Researcher: The target is a bacterial L-2,4-diaminobutyric acid acetyltransferase: MESKVAEGLQLREPVLDDGKAVHDLISNCPPLDLNSTYNYFLLCSHFSETCVVGDQDSTILAFLSAYRLPKSPETLFVWQVAVDSALRGHGMAGRMLEEVLARPACHGVRYIETTVSPSNTSSRRFFERYAEKRQLGWHEETFLAEEQFGGEGHESEVLFRVGPF

The starting binder is a nanobody: EVQLVESGGGLVQPGGSLRLSCTASGMIDDTYTMGWYRQAPGNQRELAATILSSGSTYYADSVKGRFTISRDKNTVYLQMNSLKPEDTAVYYCHLYYREKGGPLNEYWGQGTQVTVSS

Structure prediction before any mutation:
């Protein structure tokens, strides 16, 4: 079953009505933080040009949320990347990132940034491998310390910056 | 030394059609984006349509439903139907790609005039 599921999958911009299905996908993708359903409606409408859904027969099986930093628009900040377990091992996260980077809305992008918690080793590995396969430089630094979350038990966040490209 | 050769512009009455084409040479593979931008006098150049190497297409709202972009390898076509005087502009073929470790590379054609006279 090498690529049958992946071949039937369409990558596209989300629309407002995708928000609930995206929320449901994220809820099944630990260790991703689940935001409110309303948050996903806003992402799918206001930031649709920099977000991607993977749609197979009206089922949302993949989601990438991102936006260009308002004060540093050469940087695309990737917030969440979720791939349904049936699609894992098929390079879907990389396909979504390449798709959004090729869009007219991302024409001026030269860097990708994301934040990962130390316990989220799969996201860290994804961005490391993405940079390696494309021969891009990357670096990391502390972005938010645990203490800044006010005792909520939230891990620190490490900033990954990939590029320039 | 990427070269873009455009054709297909001209004068047409409102409601008419034109088909633009642009052929790229000098690229090693086909992993690049092609499209069309247009510039009316006194305005900034704006996107009309683009097609990614994946086949995904994107259109400006002002042309959606009337223009169709398509691609055969290194040649991109823009079918323009139901033309309006507002579509009068110089249309530029556009090609871009990202090199590893470098900035976005982009190339522009010389432009072809499309005039829709009322």
């Amino acid at each position: 079953m090498e690529s049958k599921v992946a071949e039937g999958l369409q990558l596209r911009e989300p629309v407002l009505d995708d928000g609930k299905a995206v929320h449901d996908l994220i809820s099944n993708c630990p260790p991703l933080d689940l935001n409110s359903t309303y948050n996903y409606f806003l992402l799918c409408s206001h930031f649709s040009e920099t977000c991607v859904v993977g749609d197979q027969d009206s089922t949302i099986l993949a989601f990438l949320s991102a936006y260009r930093l308002p004060k540093s628009p050469e940087t695309l900040f990737v917030w969440q990347v979720a791939v349904d377990s049936a699609l894992r091992g098929h390079g879907m996260a990389g396909r979504m990132l390449e798709e959004v980077l090729a869009r007219p809305a991302c024409h001026g992008v030269r860097y990708i940034e994301t934040t990962v918690s130390p316990s989220n080793t799969s996201s860290r590995r994804f961005f490391e491998r993405y940079a390696e396969k494309r021969q891009l430089g990357w670096h990391e630094e502390t972005f938010l310390a645990e203490e800044q979350f006010g005792g909520e038990g939230h891990e620190s966040e490490v900033l990954f910056r990939v590029g320039p490209f | 030394e990427v070269q873009l050769v455009e054709s297909g512009g001209g004068l047409v009455q409102p409601g008419g059609s034109l088909r633009l084409s642009c052929t790229a040479s000098g690229m090693i593979d086909d992993t690049y984006t092609m499209g069309w931008y247009r510039q009316a006098p006194g305005n900034q150049r704006e996107l009309a349509a683009t097609i990614l190497s994946s086949g995904s297409t994107y259109y400006a709202d002002s042309v959606k439903g009337r223009f169709t972009i398509s691609r055969d390898k290194n040649t991109v076509y823009l079918q323009m139907n139901s033309l309006k005087p507002e579509d009068t502009a110089v249309y530029y073929c556009h090609l871009y790609y990202r090199e590893k470790g470098g900035p976005l590379n982009e190339y522009w054609g010389q432009g072809t005039q499309v005039t829709v006279s009322s």

Numbering sequentially along each chain, how does it sit?

Modeller: All structures and effects here are computed, not measured. In CDR2, Ser54, Ser56 and Tyr58 hydrogen-bond to the target's helical Glu99, and Leu52 lies against that glutamate and target Ala102. Thr50 and framework Leu47 meet target Pro104. In CDR3, Tyr96 and Arg98 bond to target backbone, while Lys100 rests against target Arg134 and Gln135.

Researcher: Taking the best design so far as the parent each time, how does Tyr58 to Gly affect the bound state?

Modeller: It is predicted to be greatly destabilised, with no reliable pose. The tyrosine packs against target Glu13 and Arg103 and hydrogen-bonds to target Glu99 and Arg103. Glycine offers neither ring nor hydroxyl.

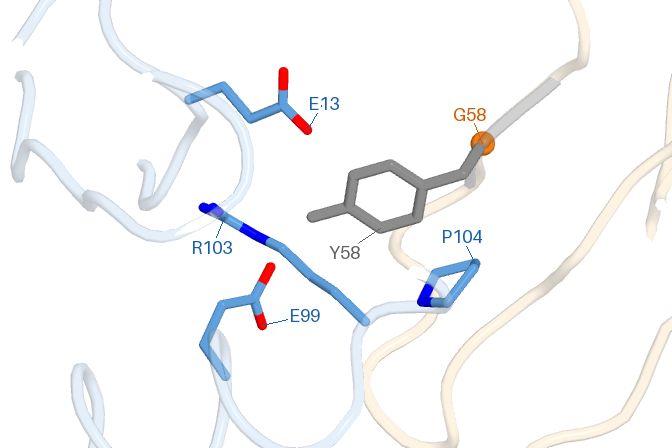
Tyr58 to Gly on the parent's pose, near target Glu13, Glu99 and Arg103, with old side chains gray, new orange and target residues blue. These views use one predicted model apiece and draw its polar contacts as dashes; only those that persist from model to model count as bonds in the text.

Researcher: Do Thr50 to Phe and Leu52 to Asp leave affinity intact?

Modeller: No, predicted affinity drops sharply, and the placement becomes uncertain. Phenylalanine may crowd target Pro104, while aspartate would put negative charge beside target Glu99. Either could be responsible.

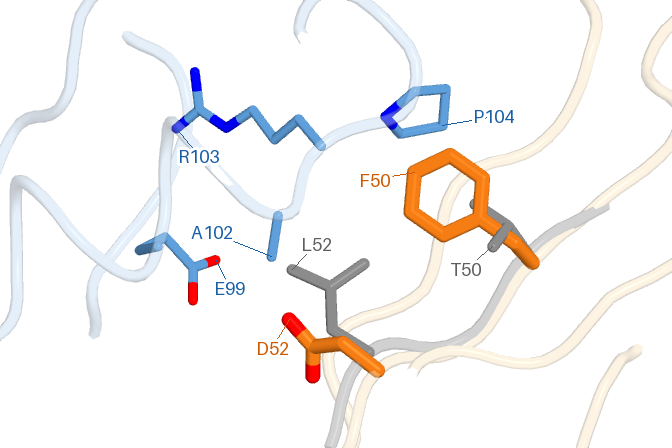
Thr50 to Phe and Leu52 to Asp on the parent's pose, near target Glu99, Ala102 and Pro104.

Researcher: How would you describe the impact of Tyr96 to Phe, Gly102 to Ala and Pro103 to Arg?

Modeller: Positive, the predictions suggest, so this mutant becomes the parent. Phe96 gives up tyrosine's hydrogen bond to the target's Ala102 backbone but packs against that residue and target His107. The binder's CDR1 Thr33 now bonds to that backbone, and Leu52 reaches target Arg103. The other edited residues only graze the target, and no edit can be credited alone.

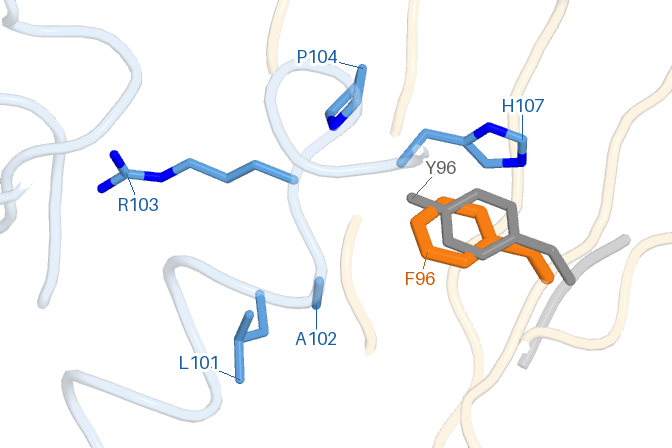
Tyr96 to Phe, near target Ala102 and His107.

Researcher: What do Thr33 to His, Ser56 to Thr and Arg98 to Lys do to the bound state?

Modeller: They strongly destabilise it in the model, which finds no dependable pose. Arg98 bonds to the backbone of target Leu101, Cys106 and Val109. Lysine keeps the charge but lacks the broad guanidinium group that can bridge several carbonyls. The other edits also alter hydrogen-bonding residues, so the cause is unresolved.

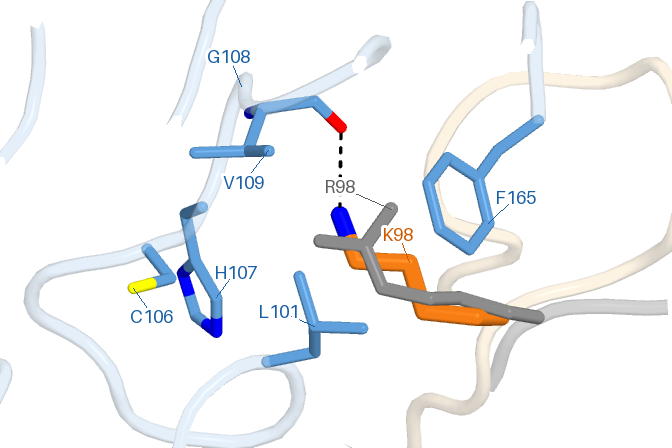
Arg98 to Lys, near target Leu101, Cys106 and Val109.

Researcher: Does affinity survive Arg98 to Gly with the binder's Arg103 to Tyr?

Modeller: No, it is predicted to fall steeply, with no settled pose. Glycine removes Arg98's side-chain bonds and its packing against target Phe165. That seems the likelier cause, since the binder's Arg103 only skims the surface.

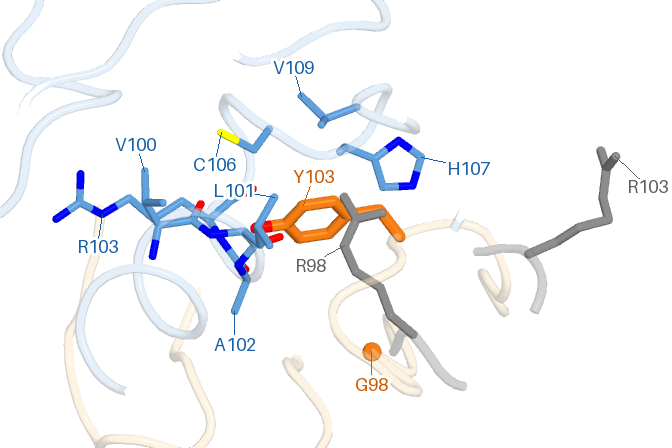
Arg98 to Gly and Arg103 to Tyr on the parent's pose, near target Leu101, Cys106 and Val109.

Researcher: What is the impact of Ser56 to Asp, Phe96 to Leu and Glu106 to Gln?

Modeller: Very negative, most likely, as the model cannot place this mutant reliably. Aspartate would face the like-charged target Glu99, to which serine bonds. Leucine removes the ring against target His107, and glutamine neutralises a hydrogen-bond partner of that histidine. Their effects cannot be separated.

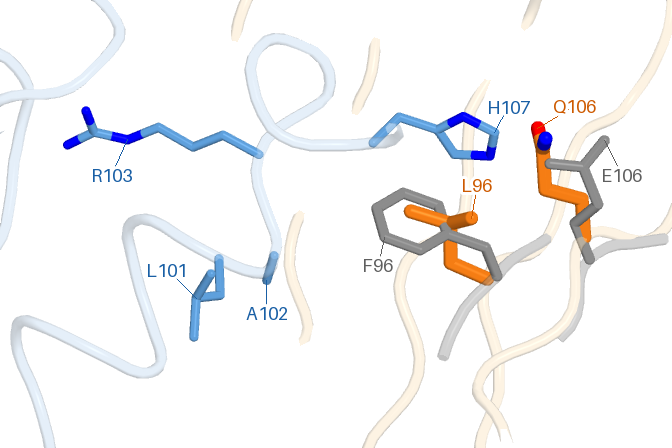
Phe96 to Leu and Glu106 to Gln on the parent's pose, near target Ala102 and His107.

Researcher: How does the bound state respond to Thr33 to Tyr and Glu106 to His?

Modeller: It is predicted to be much less stable, its geometry uncertain. Tyrosine may be too large where threonine meets the target's Ala102 backbone, and histidine may not reproduce glutamate's bond to target His107.

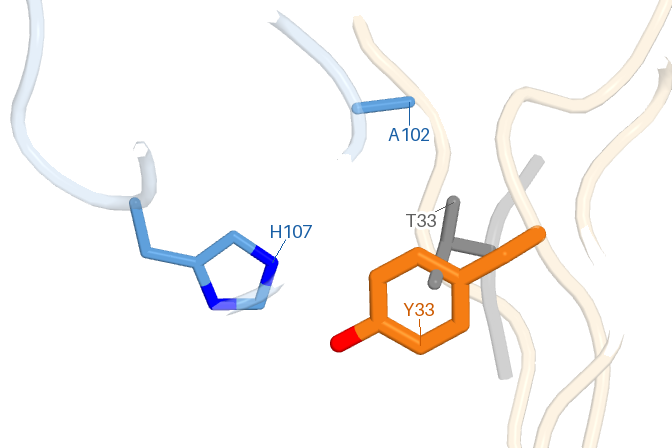
Thr33 to Tyr, near target Ala102 and His107.

Researcher: Is affinity intact after Arg98 to Val, the binder's Ala102 to Phe and Glu106 to His?

Modeller: No, computed affinity plunges, and no convincing pose emerges. Valine cannot make arginine's side-chain hydrogen bonds, phenylalanine adds bulk near target Phe165, and the glutamate facing target His107 is gone again. Any of these might contribute.

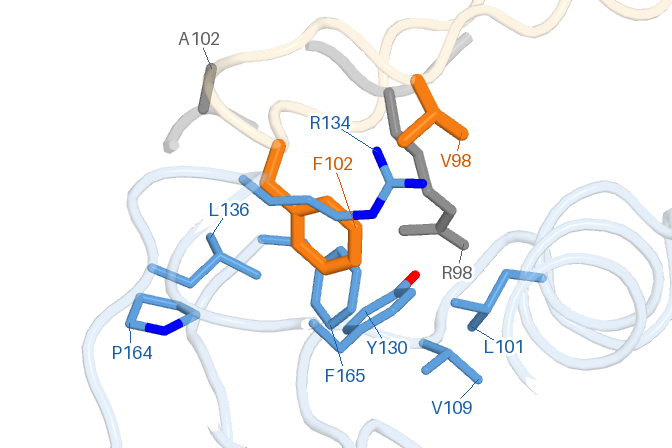
Arg98 to Val and Ala102 to Phe on the parent's pose, near target Leu101, Val109 and Phe165.

Researcher: How would you describe Lys100 to Arg with the binder's Ala102 to Gly?

Modeller: Positive for predicted binding, and both are carried forward. Lys100 only brushes the target in the parent, whereas Arg100 hydrogen-bonds to the backbone of target Lys133. The restored glycine lightly contacts target Pro164, Phe165 and nearby residues. The new bond or a more flexible loop may offset several losses: Thr33's hydrogen bond, Phe96's packing on target Ala102, and Leu104's on target His107.

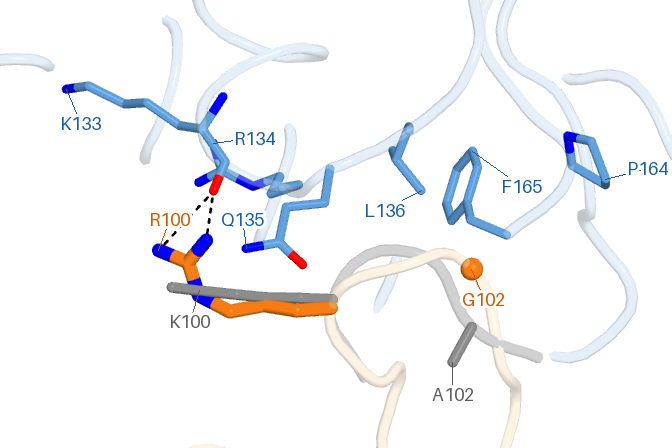
Lys100 to Arg and Ala102 to Gly, near target Lys133, Arg134 and Phe165.

Researcher: How would you characterise the effect of Leu52 to Thr on the bound state?

Modeller: It is heavily destabilised in the prediction, with no trustworthy pose. Leucine covers target Glu99 and Ala102, and the shorter, more polar threonine probably leaves that helix face poorly packed.

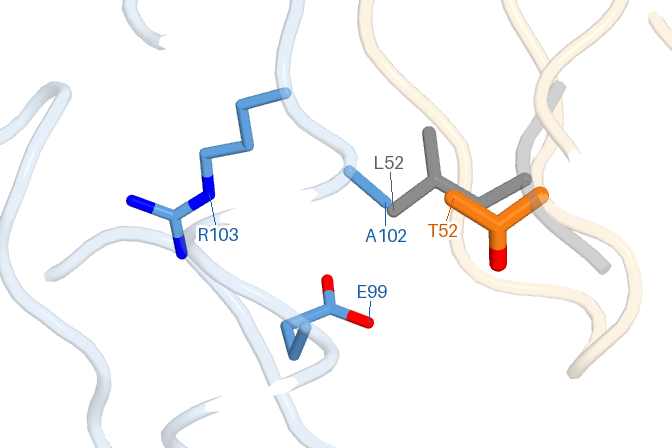
Leu52 to Thr, near target Glu99 and Ala102.

Researcher: Do Leu52 to Thr, Arg98 to Ile and Gly102 to Arg together preserve affinity?

Modeller: No, expected affinity is far lower, and the pose is unresolved. Thr52 does comparable harm alone, so this says little about the others, though isoleucine cannot replace Arg98's side-chain bonds and arginine might crowd the area around target Phe165.

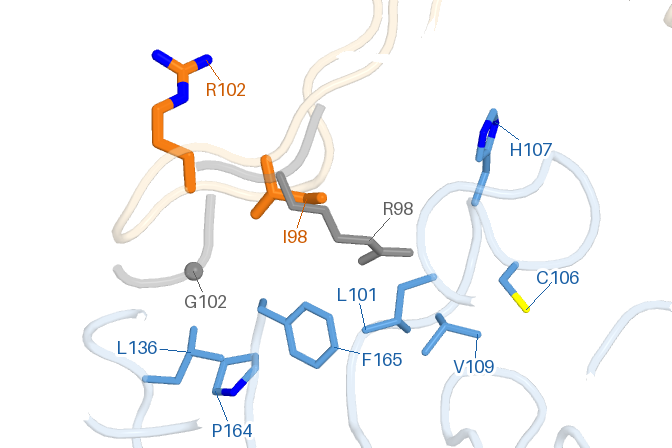
Arg98 to Ile and Gly102 to Arg on the parent's pose, near target Leu101, Cys106 and Phe165.

Researcher: What impact does Ser54 to Ala have on binding?

Modeller: Strongly negative, most likely, with no clear placement predicted. Only the hydroxyl that bonds to target Glu99 is removed, suggesting that this carboxylate needs its donor even with Ser56 and Tyr58 present.

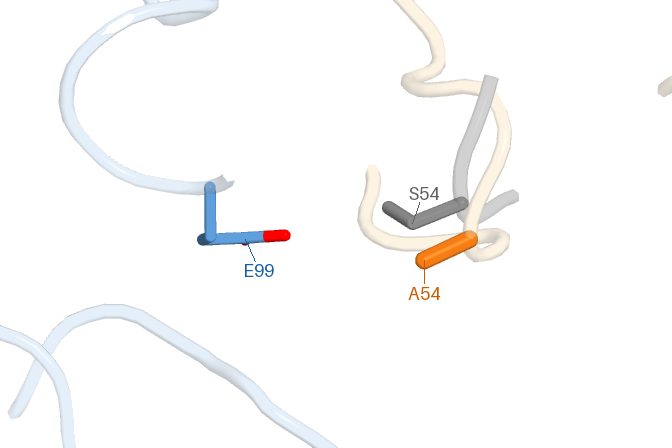
Ser54 to Ala, near target Glu99.

Researcher: What happens to the bound state with Leu52 to Tyr and Phe96 to Trp?

Modeller: The model has it greatly destabilised and cannot settle on a pose. Both edits enlarge residues that already pack, Leu52 against the target helix and Phe96 against target His107, so crowding at either is plausible.

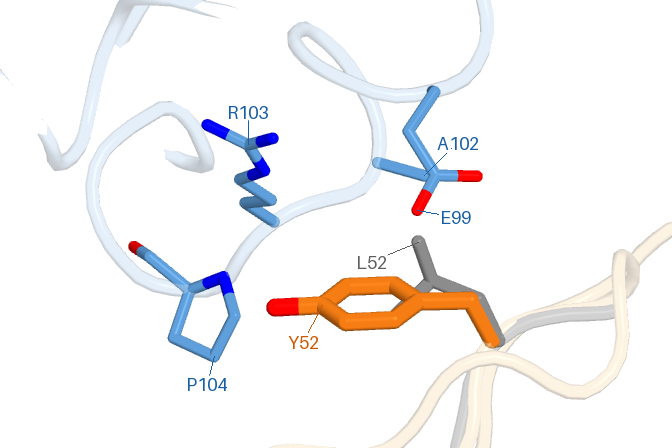
Leu52 to Tyr, near target Glu99 and Ala102.

Researcher: Does Leu104 to Gly leave affinity intact?

Modeller: No, predicted affinity drops a long way. Leucine only grazes target His107 and Arg110, and glycine makes no lasting contact. But Arg98 also loses its packing on target Phe165, Arg100 its bond to target Lys133, and Gly101 its backbone bond to target Arg134. Leu104 may therefore hold CDR3 in shape.

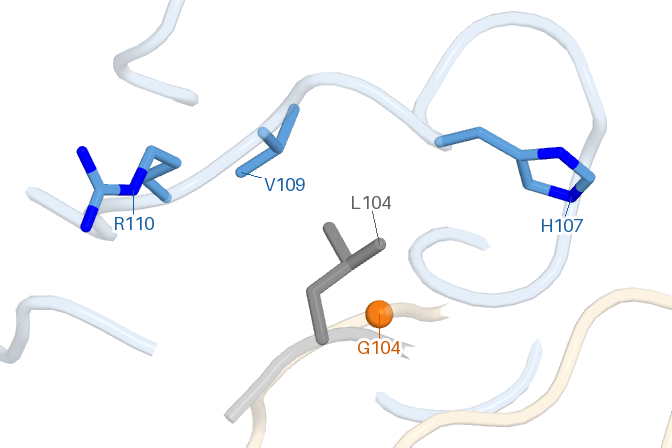
Leu104 to Gly, near target His107 and Arg110.

Researcher: How would you describe the impact of Thr33 to Ala?

Modeller: Positive, according to the predictions, making this the new parent. Threonine by now only brushes target Ala102, and alanine lightly touches both that residue and target His107. Meanwhile Arg98 gains a bond from its backbone to target Arg134, and Arg100 packs against the same residue. The smaller side chain may let CDR3 settle closer, though its own contacts don't explain the gain.

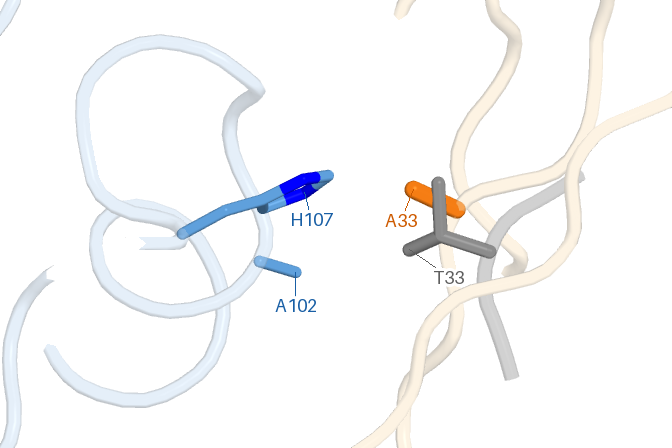
Thr33 to Ala, near target Ala102 and His107.

Researcher: How do Ser56 to Thr and Gly101 to Ala affect the bound state?

Modeller: It is predicted to be destabilised. Thr56 keeps serine's bonds to target Glu99 and the target's Leu11 backbone, and Ala101 keeps the backbone bond to target Arg134. However, Tyr58 loses its bond to target Glu99. Threonine's extra methyl may disturb that cluster, but neither edit is isolated.

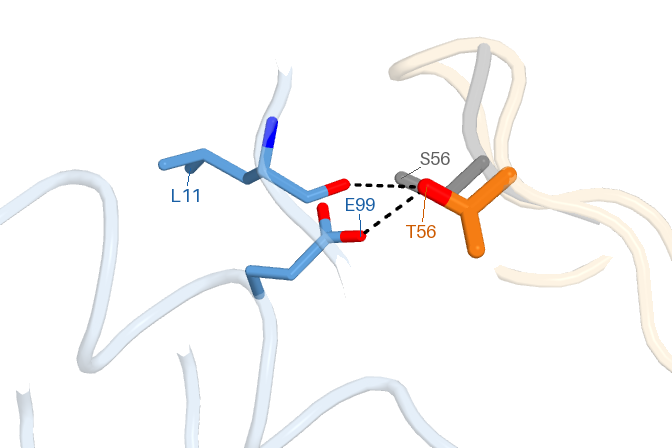
Ser56 to Thr, near target Leu11 and Glu99.

Researcher: Is affinity maintained with Tyr58 to Asp and Leu104 to Phe?

Modeller: No, modelled affinity falls sharply, without a credible pose. Aspartate removes the ring and brings negative charge near target Glu13 and Glu99, while phenylalanine might distort CDR3. The earlier glycine mutant suggests that losing Tyr58 could suffice.

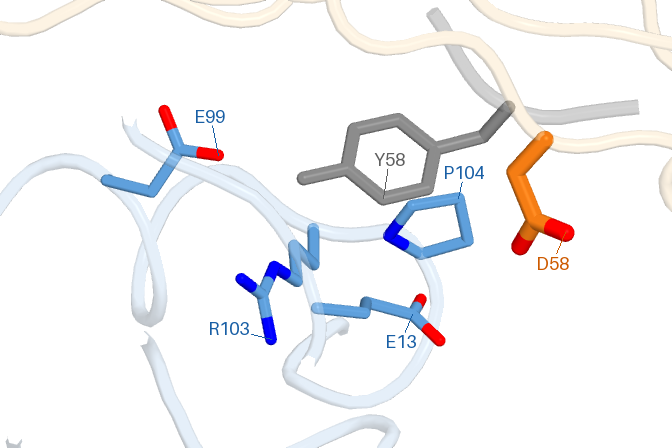
Tyr58 to Asp on the parent's pose, near target Glu13, Glu99 and Arg103.

Researcher: Which design is best overall?

Modeller: The one carrying Thr33 to Ala, Tyr96 to Phe, Lys100 to Arg and Pro103 to Arg, predicted to bind far better than the start, with a confidently modelled interface: EVQLVESGGGLVQPGGSLRLSCTASGMIDDTYAMGWYRQAPGNQRELAATILSSGSTYYADSVKGRFTISRDKNTVYLQMNSLKPEDTAVYYCHLFYRERGGRLNEYWGQGTQVTVSS

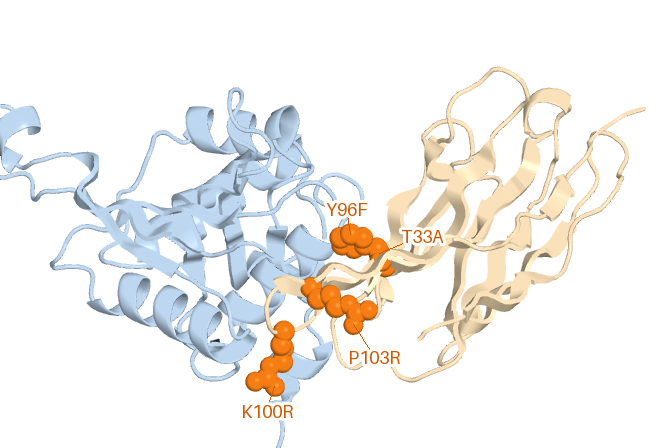
The final complex, with the target pale blue, the binder pale orange and side chains that differ from the start as orange spheres.

Researcher: What does this target want from a binder?

Modeller: The predictions favour hydroxyl donors around target Glu99, from Ser54, Ser56 and Tyr58, with the tyrosine ring and Leu52 supplying packing. In CDR3 they favour Phe96 against target His107, arginines at 98 and 100 to bond with target backbone, and Leu104, apparently as loop support. Small residues suit binder positions 33, 101 and 102, and the binder's Asp30 forms a salt bridge with target Arg134.

They disfavour removing those donors or shortening Leu52 or Leu104. Less certainly, since these edits came in combinations, they argue against replacing Arg98, placing acids near target Glu99, or adding bulk at binder positions 33, 50, 52 and 96.